The surface that the binder covered on its target, a DUF892 family protein from Actinomycetota, was built from helices. It mixed aromatic and aliphatic side chains with acidic residues and arginines. The binder, a 63-residue minibinder, met it mainly through its second and third helices.

Target sequence: MNTSPSIDSILEGVIMTIDDEIIPALDNPKAHASAQMIQSLLQGLRQTLPVFDASLVDEHNDMIRTLRDAAAALGDAAGPAADRVRERAQTFGSWSDLPAPSDRDDVVAAHTELGRAIEASFLDLDELQRAGVGAADDAVQVIRTHLGPRYVREAATIMVGEGMLGRN

Starting binder sequence: MITDEEAEKLFEEALKELENSPNRRMYKREFRWAFELLKENGLSANARKYQIFLFRQRIRRIR

All structures and binding effects described here were computed, and none was measured. Each trial edited the template, meaning the best design up to that point.

In trial 1, the binder underwent Leu38Phe, and its complex was predicted to form about as readily as before. The leucine, in helix 2, had rested against target Tyr151, Val152 and Ala155, whereas phenylalanine reached only Tyr151 and Ala155. The extra bulk brought no evident benefit, and the template stood.

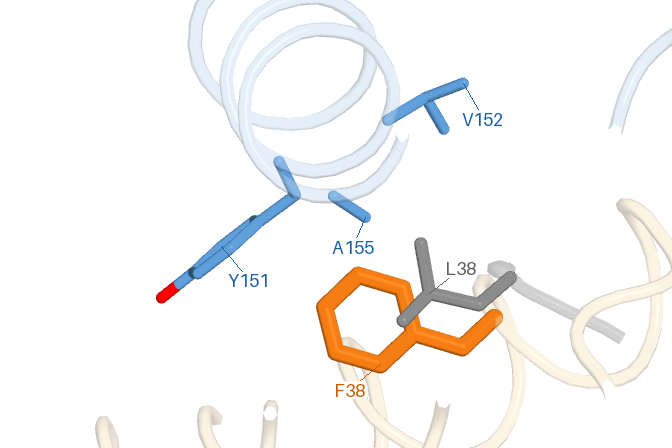
Leu38Phe beside target Tyr151, Val152 and Ala155, with the old side chain gray, the new one orange and target residues blue. Only one of the repeated predictions is pictured each time, with dashes for its possible hydrogen bonds; some don't hold up in repeat predictions, and the text doesn't count them.

The Trp33Gln variant of trial 2 was a weaker predicted binder than the template. The tryptophan, also in helix 2, had lain across target Arg144, Gly148 and Tyr151. Glycine leaves room for a broad ring to approach a helix, and glutamine probably could not fill that space, although the variant could not be placed reliably enough to tell.

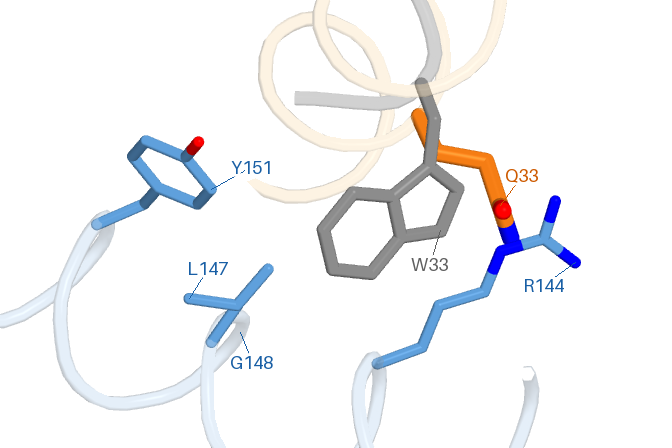
Trp33Gln with target Arg144, Leu147, Gly148 and Tyr151.

Against the target, the Trp33Tyr form of trial 3 was predicted to perform on a par with the template. Tyrosine retained only the packing against target Arg144. Set beside the glutamine result, this suggested that an aromatic ring mattered more than tryptophan's full reach. The template kept its tryptophan.

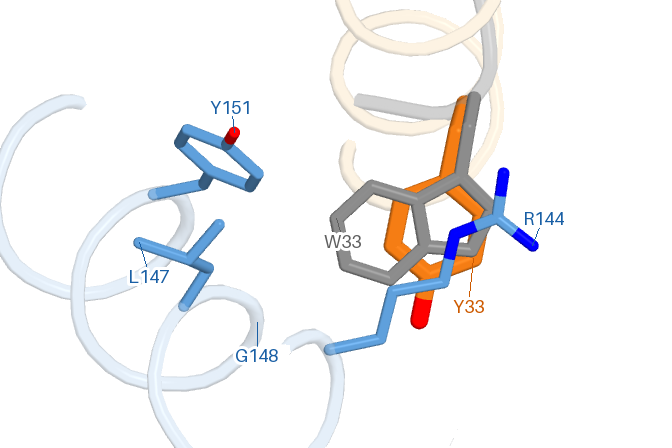
Trp33Tyr with target Arg144, Leu147, Gly148 and Tyr151.

Trial 4 paired Met26Phe with Tyr50Ile, and the computed verdict was beneficial. In helix 2, phenylalanine took over methionine's contacts with target Phe122, Leu123 and Asp126. In helix 3, isoleucine touched target Met37 and Ile158, as tyrosine had. Since the partners were unchanged, a better nonpolar fit may have been responsible, but neither edit could be credited alone. Both entered the template.

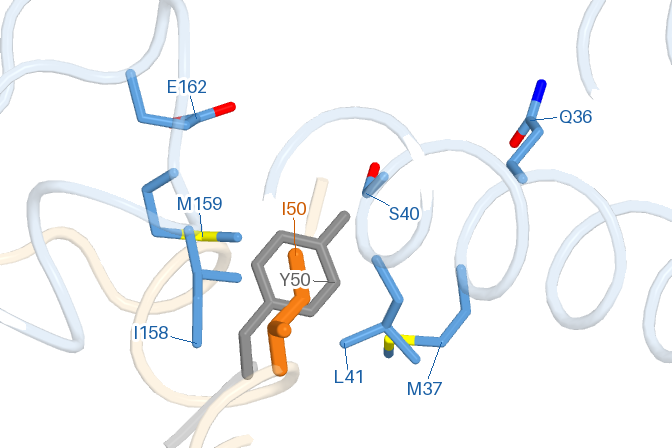
Tyr50Ile among target Met37, Leu41, Ile158 and Met159.

The Arg25Asn and Phe26Trp mutant of trial 5 was classified as affinity-reducing in the prediction. Asparagine removed a positive charge from beside target Arg130 but made no lasting contact itself. Tryptophan kept phenylalanine's partners and added target Glu119, while binder Arg29 lost its hydrogen bond to target Gln129 and approached Arg130. The larger ring may have disturbed its neighbor. Neither edit was kept.

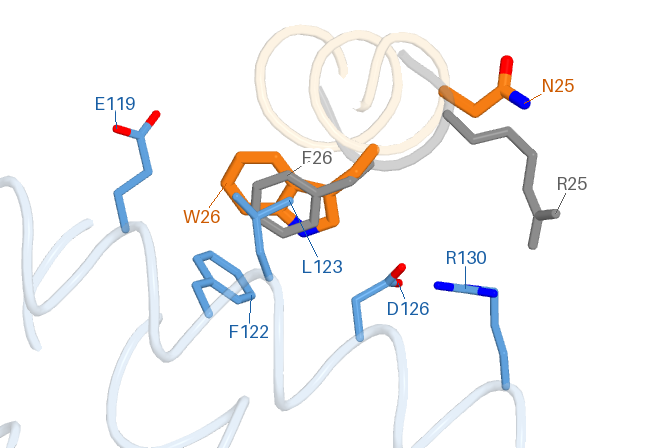
Arg25Asn and Phe26Trp with target Glu119, Phe122, Leu123, Asp126 and Arg130.

When the binder underwent Tyr27Lys and Leu43Lys in trial 6, its complex was expected to form far less readily. Binder Tyr27 had packed against and hydrogen-bonded to target Glu119, and Leu43, in the loop after helix 2, had touched target Ala155. Lysine might seem a natural partner for glutamate, but it offers no ring, and its charge is costly to bury at a nonpolar contact. No dependable model of the complex emerged to separate these possibilities.

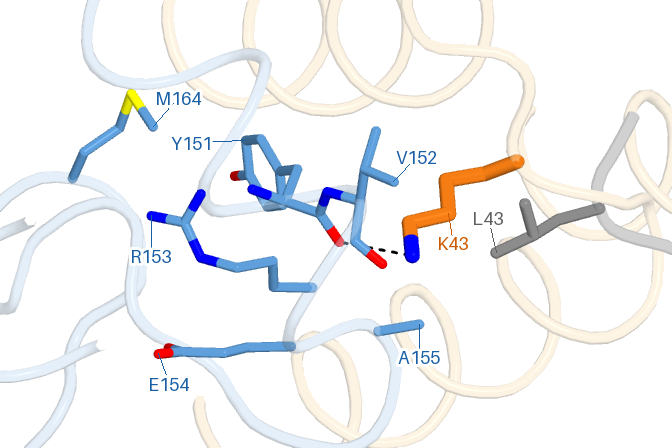
Leu43Lys near target Val152, Arg153, Glu154 and Ala155.

In trial 7, the Phe26Lys and Ala34Thr variant was modelled as a much weaker binder than the template. Binder Phe26 had covered target Phe122 and Leu123, and Ala34 had sat against target Tyr151. A charge on the first patch, or a branched side chain crowding the tyrosine, could have done the damage, though the variant's placement was uncertain.

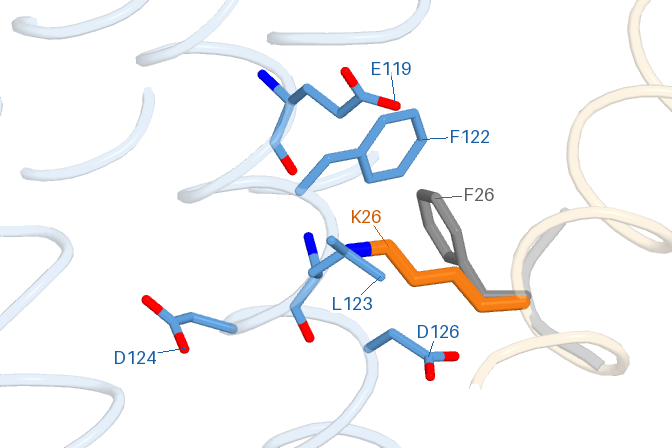
Phe26Lys, laid onto the earlier design's pose, with target Phe122, Leu123 and Asp126.

The Gln51Leu form of trial 8 performed about as well as the template in the prediction. This helix 3 position exchanged a contact with target Ala155 for one with Tyr151, apparently an even trade, and glutamine stayed.

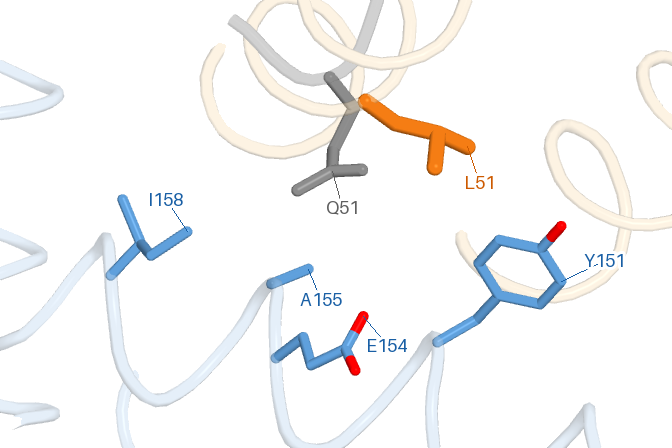
Gln51Leu with target Tyr151, Glu154, Ala155 and Ile158.

For Arg29Leu with Ile50Met, in trial 9, the computed verdict was detrimental. The arginine had formed a salt bridge with target Asp126 and a hydrogen bond with Gln129. Leucine lay against target Phe122 and Asp126 but could make neither polar bond. Methionine kept isoleucine's contacts and added target Leu41, so the missing arginine seemed the likelier cause.

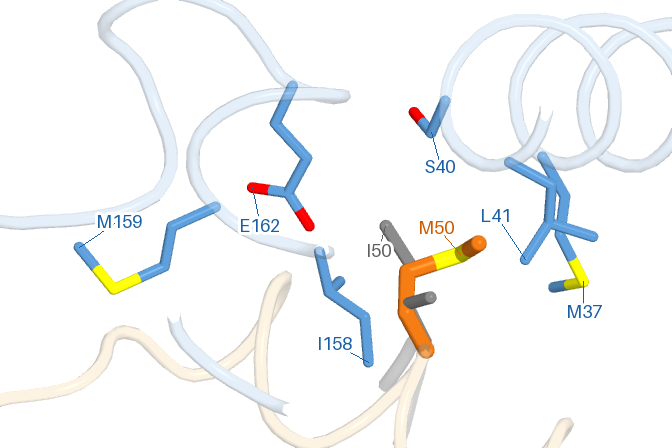
Ile50Met with target Met37, Leu41 and Ile158.

Trial 10 combined Leu38Val and Ile50Val, a mutant predicted to be affinity-neutral. Binder Val38 held on to target Ala155 but no longer reached Tyr151 or Val152, while Val50 still met target Met37 and Ile158. Both positions appeared to tolerate a smaller hydrophobic side chain, and the template was unchanged.

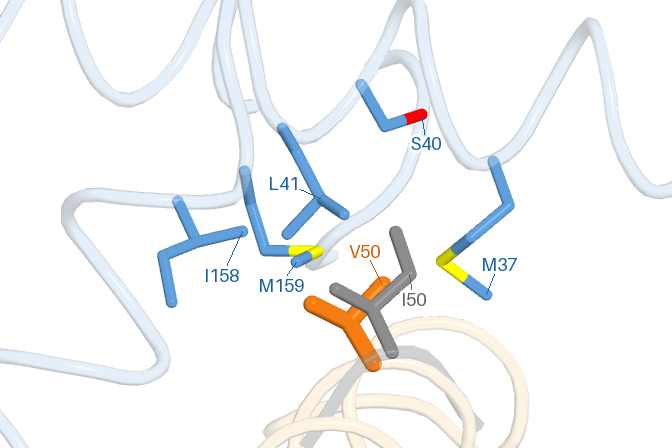
Ile50Val with target Met37, Leu41 and Ile158.

With Phe26Ile and Arg29Gln, in trial 11, the complex was predicted to form less readily. Isoleucine touched target Phe122 and Asp126 but lost Leu123. Glutamine only grazed target Arg144 and reproduced neither of arginine's bonds to Asp126 and Gln129. Replacing binder Arg29 had again accompanied a decline, although reduced packing at position 26 could also have contributed.

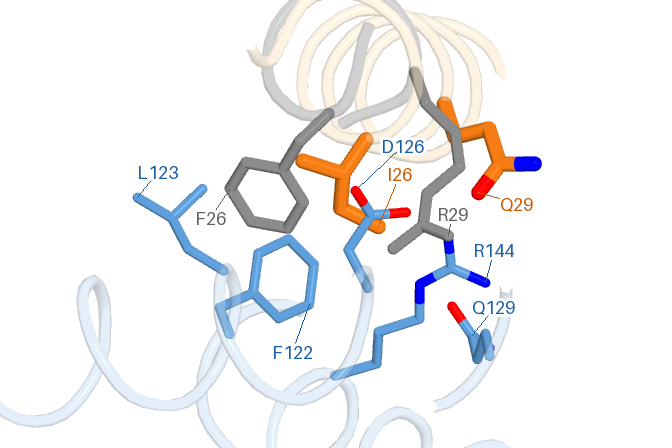
Phe26Ile and Arg29Gln with target Phe122, Leu123, Asp126, Gln129 and Arg144.

The Tyr27Asn variant of trial 12 was expected to bind more weakly than the template. The short amide touched target Leu123 in place of the packing and hydrogen bond that tyrosine had offered Glu119. The binder shifted, and its Phe26 came away from target Phe122. This single edit suggested that the tyrosine helped to seat the beginning of helix 2.

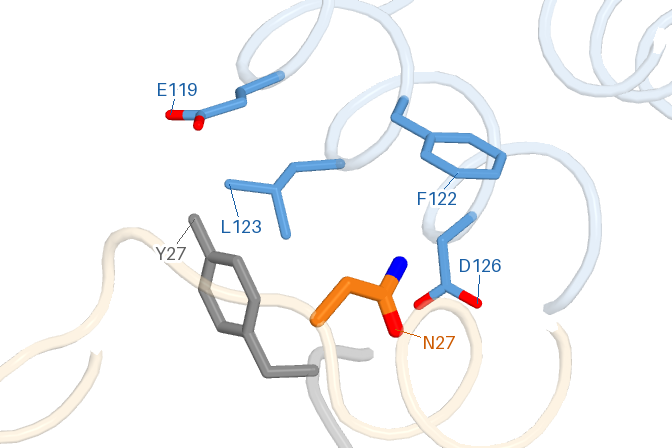
Tyr27Asn with target Glu119, Phe122, Leu123 and Asp126.

In trial 13, the form carrying Trp33Asp and Ile50Leu was predicted to perform worse than the template. Aspartate made a salt bridge with target Arg144, but gave up the ring that in this template had covered Arg144, Leu147 and Tyr151. Leucine preserved the contacts with target Met37 and Ile158 and added Glu162. In keeping with the earlier edits at position 33, an ion pair seemed a poor substitute for aromatic packing.

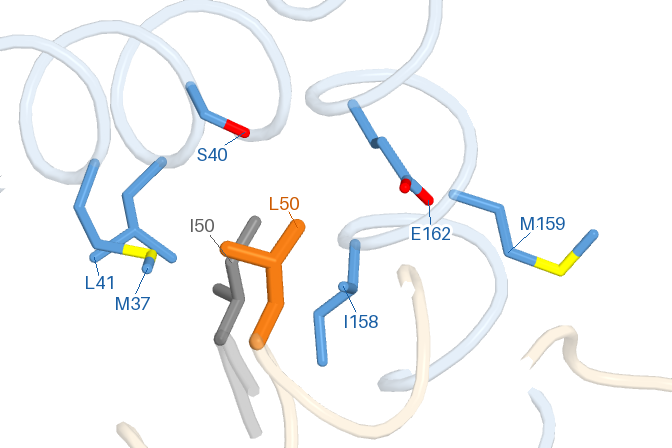
Ile50Leu with target Met37, Ile158 and Glu162.

Trial 14 introduced Tyr27Arg and Asn41Trp, and the computed verdict was strongly detrimental. The edits removed the tyrosine that engaged target Glu119 and put a bulky ring late in helix 2, where asparagine had touched target Val152. The bound arrangement was too uncertain to interpret, but the result agreed with the other replacements of binder Tyr27.

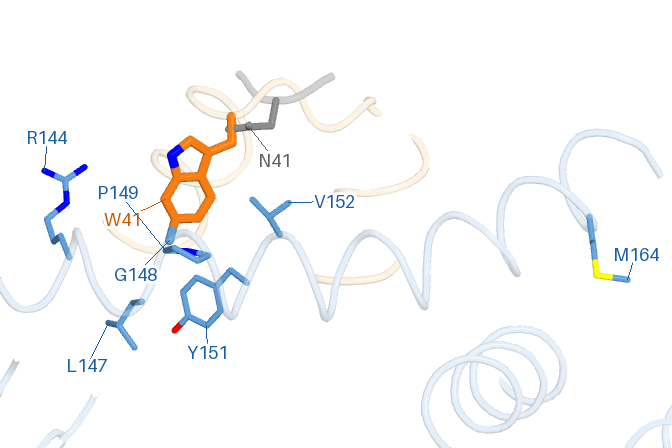
Asn41Trp near target Gly148, Pro149, Tyr151 and Val152.

The Asn41Gln mutant of trial 15 was classified by the prediction as affinity-enhancing. Glutamine, one methylene longer, still lay against target Val152. Elsewhere, binder Met1 and Ala47 gained contacts with target Leu165 and Gly166, respectively, and binder Ser44 hydrogen-bonded to the Leu165 backbone, while several other contacts lapsed. The local packing did not explain the gain. The edit was carried forward.

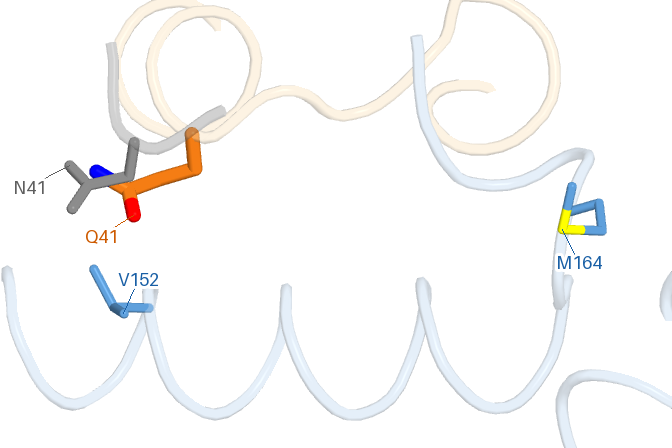
Asn41Gln with target Val152 and Met164.

Once the binder underwent Glu30Arg and Arg58Phe in trial 16, its complex was predicted to form far less readily. In the template, binder Glu30 had made a salt bridge with target Arg144, and binder Arg58 another with target Glu154. Both disappeared, and the binder moved. The new arginine paired with target Glu119 and hydrogen-bonded to Tyr151, while phenylalanine scarcely reached Glu119. The replacement bonds apparently could not make up for the original charge pairs.

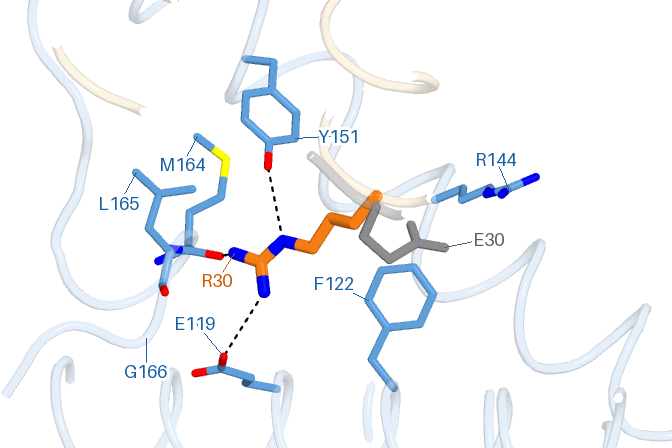
Glu30Arg with target Glu119, Phe122, Arg144 and Tyr151.

The Leu37Tyr and Leu54Arg variant of trial 17 was a stronger predicted binder than the template. In helix 2, tyrosine spanned target Gly148 and Val152, where leucine had touched only Gly148. In helix 3, arginine lost leucine's contact with target Ile158 but stayed against Glu154, a plausible home for a positive charge. The binder shifted, and its Arg29 regained the hydrogen bond to target Gln129. Either edit might have supplied the benefit, and both were kept.

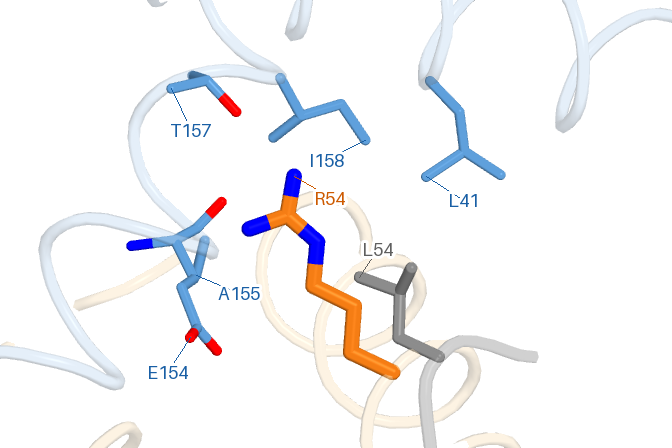
Leu54Arg with target Leu41, Glu154 and Ile158.

The best design overall therefore carried Met26Phe, Leu37Tyr, Asn41Gln, Tyr50Ile and Leu54Arg. It was predicted to bind far better than the starting design, with a confidently modelled interface.

Final binder sequence: MITDEEAEKLFEEALKELENSPNRRFYKREFRWAFEYLKEQGLSANARKIQIFRFRQRIRRIR

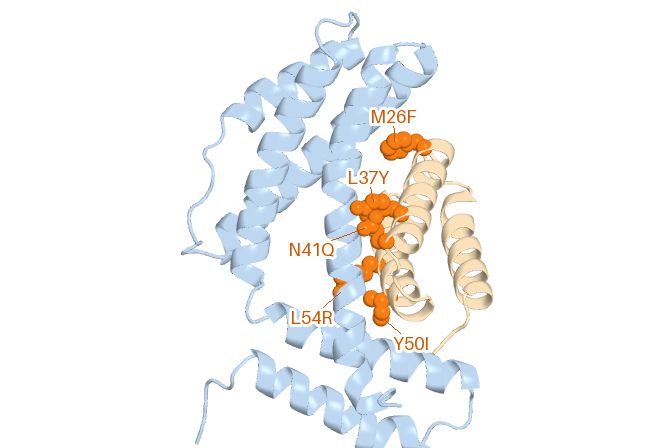
The final complex, with the target pale blue, the binder pale orange and the side chains changed from the start as orange spheres.

Taken together, the predictions favored an aromatic face on binder helix 2: phenylalanine at 26 over target Phe122 and Leu123, tyrosine at 27 against Glu119, tryptophan or tyrosine at 33 against Arg144, and tyrosine at 37 over Gly148 and Val152. Alanine at 34 and glutamine at 41 completed that face. Binder position 38 accepted hydrophobic side chains of several sizes, and position 50 suited isoleucine or valine against target Met37 and Ile158.

Around this packing, the favored design paired binder Arg29 with target Asp126, binder Glu30 with target Arg144, and binder Arg58 with target Glu154, with binder Arg54 alongside. The predictions argued most directly against small polar replacements for the rings at 27 and 33. On the less certain evidence of paired edits, they also disfavored breaking the salt bridges, placing lysine at 26 or 43, enlarging Ala34, and putting tryptophan at 26 or 41.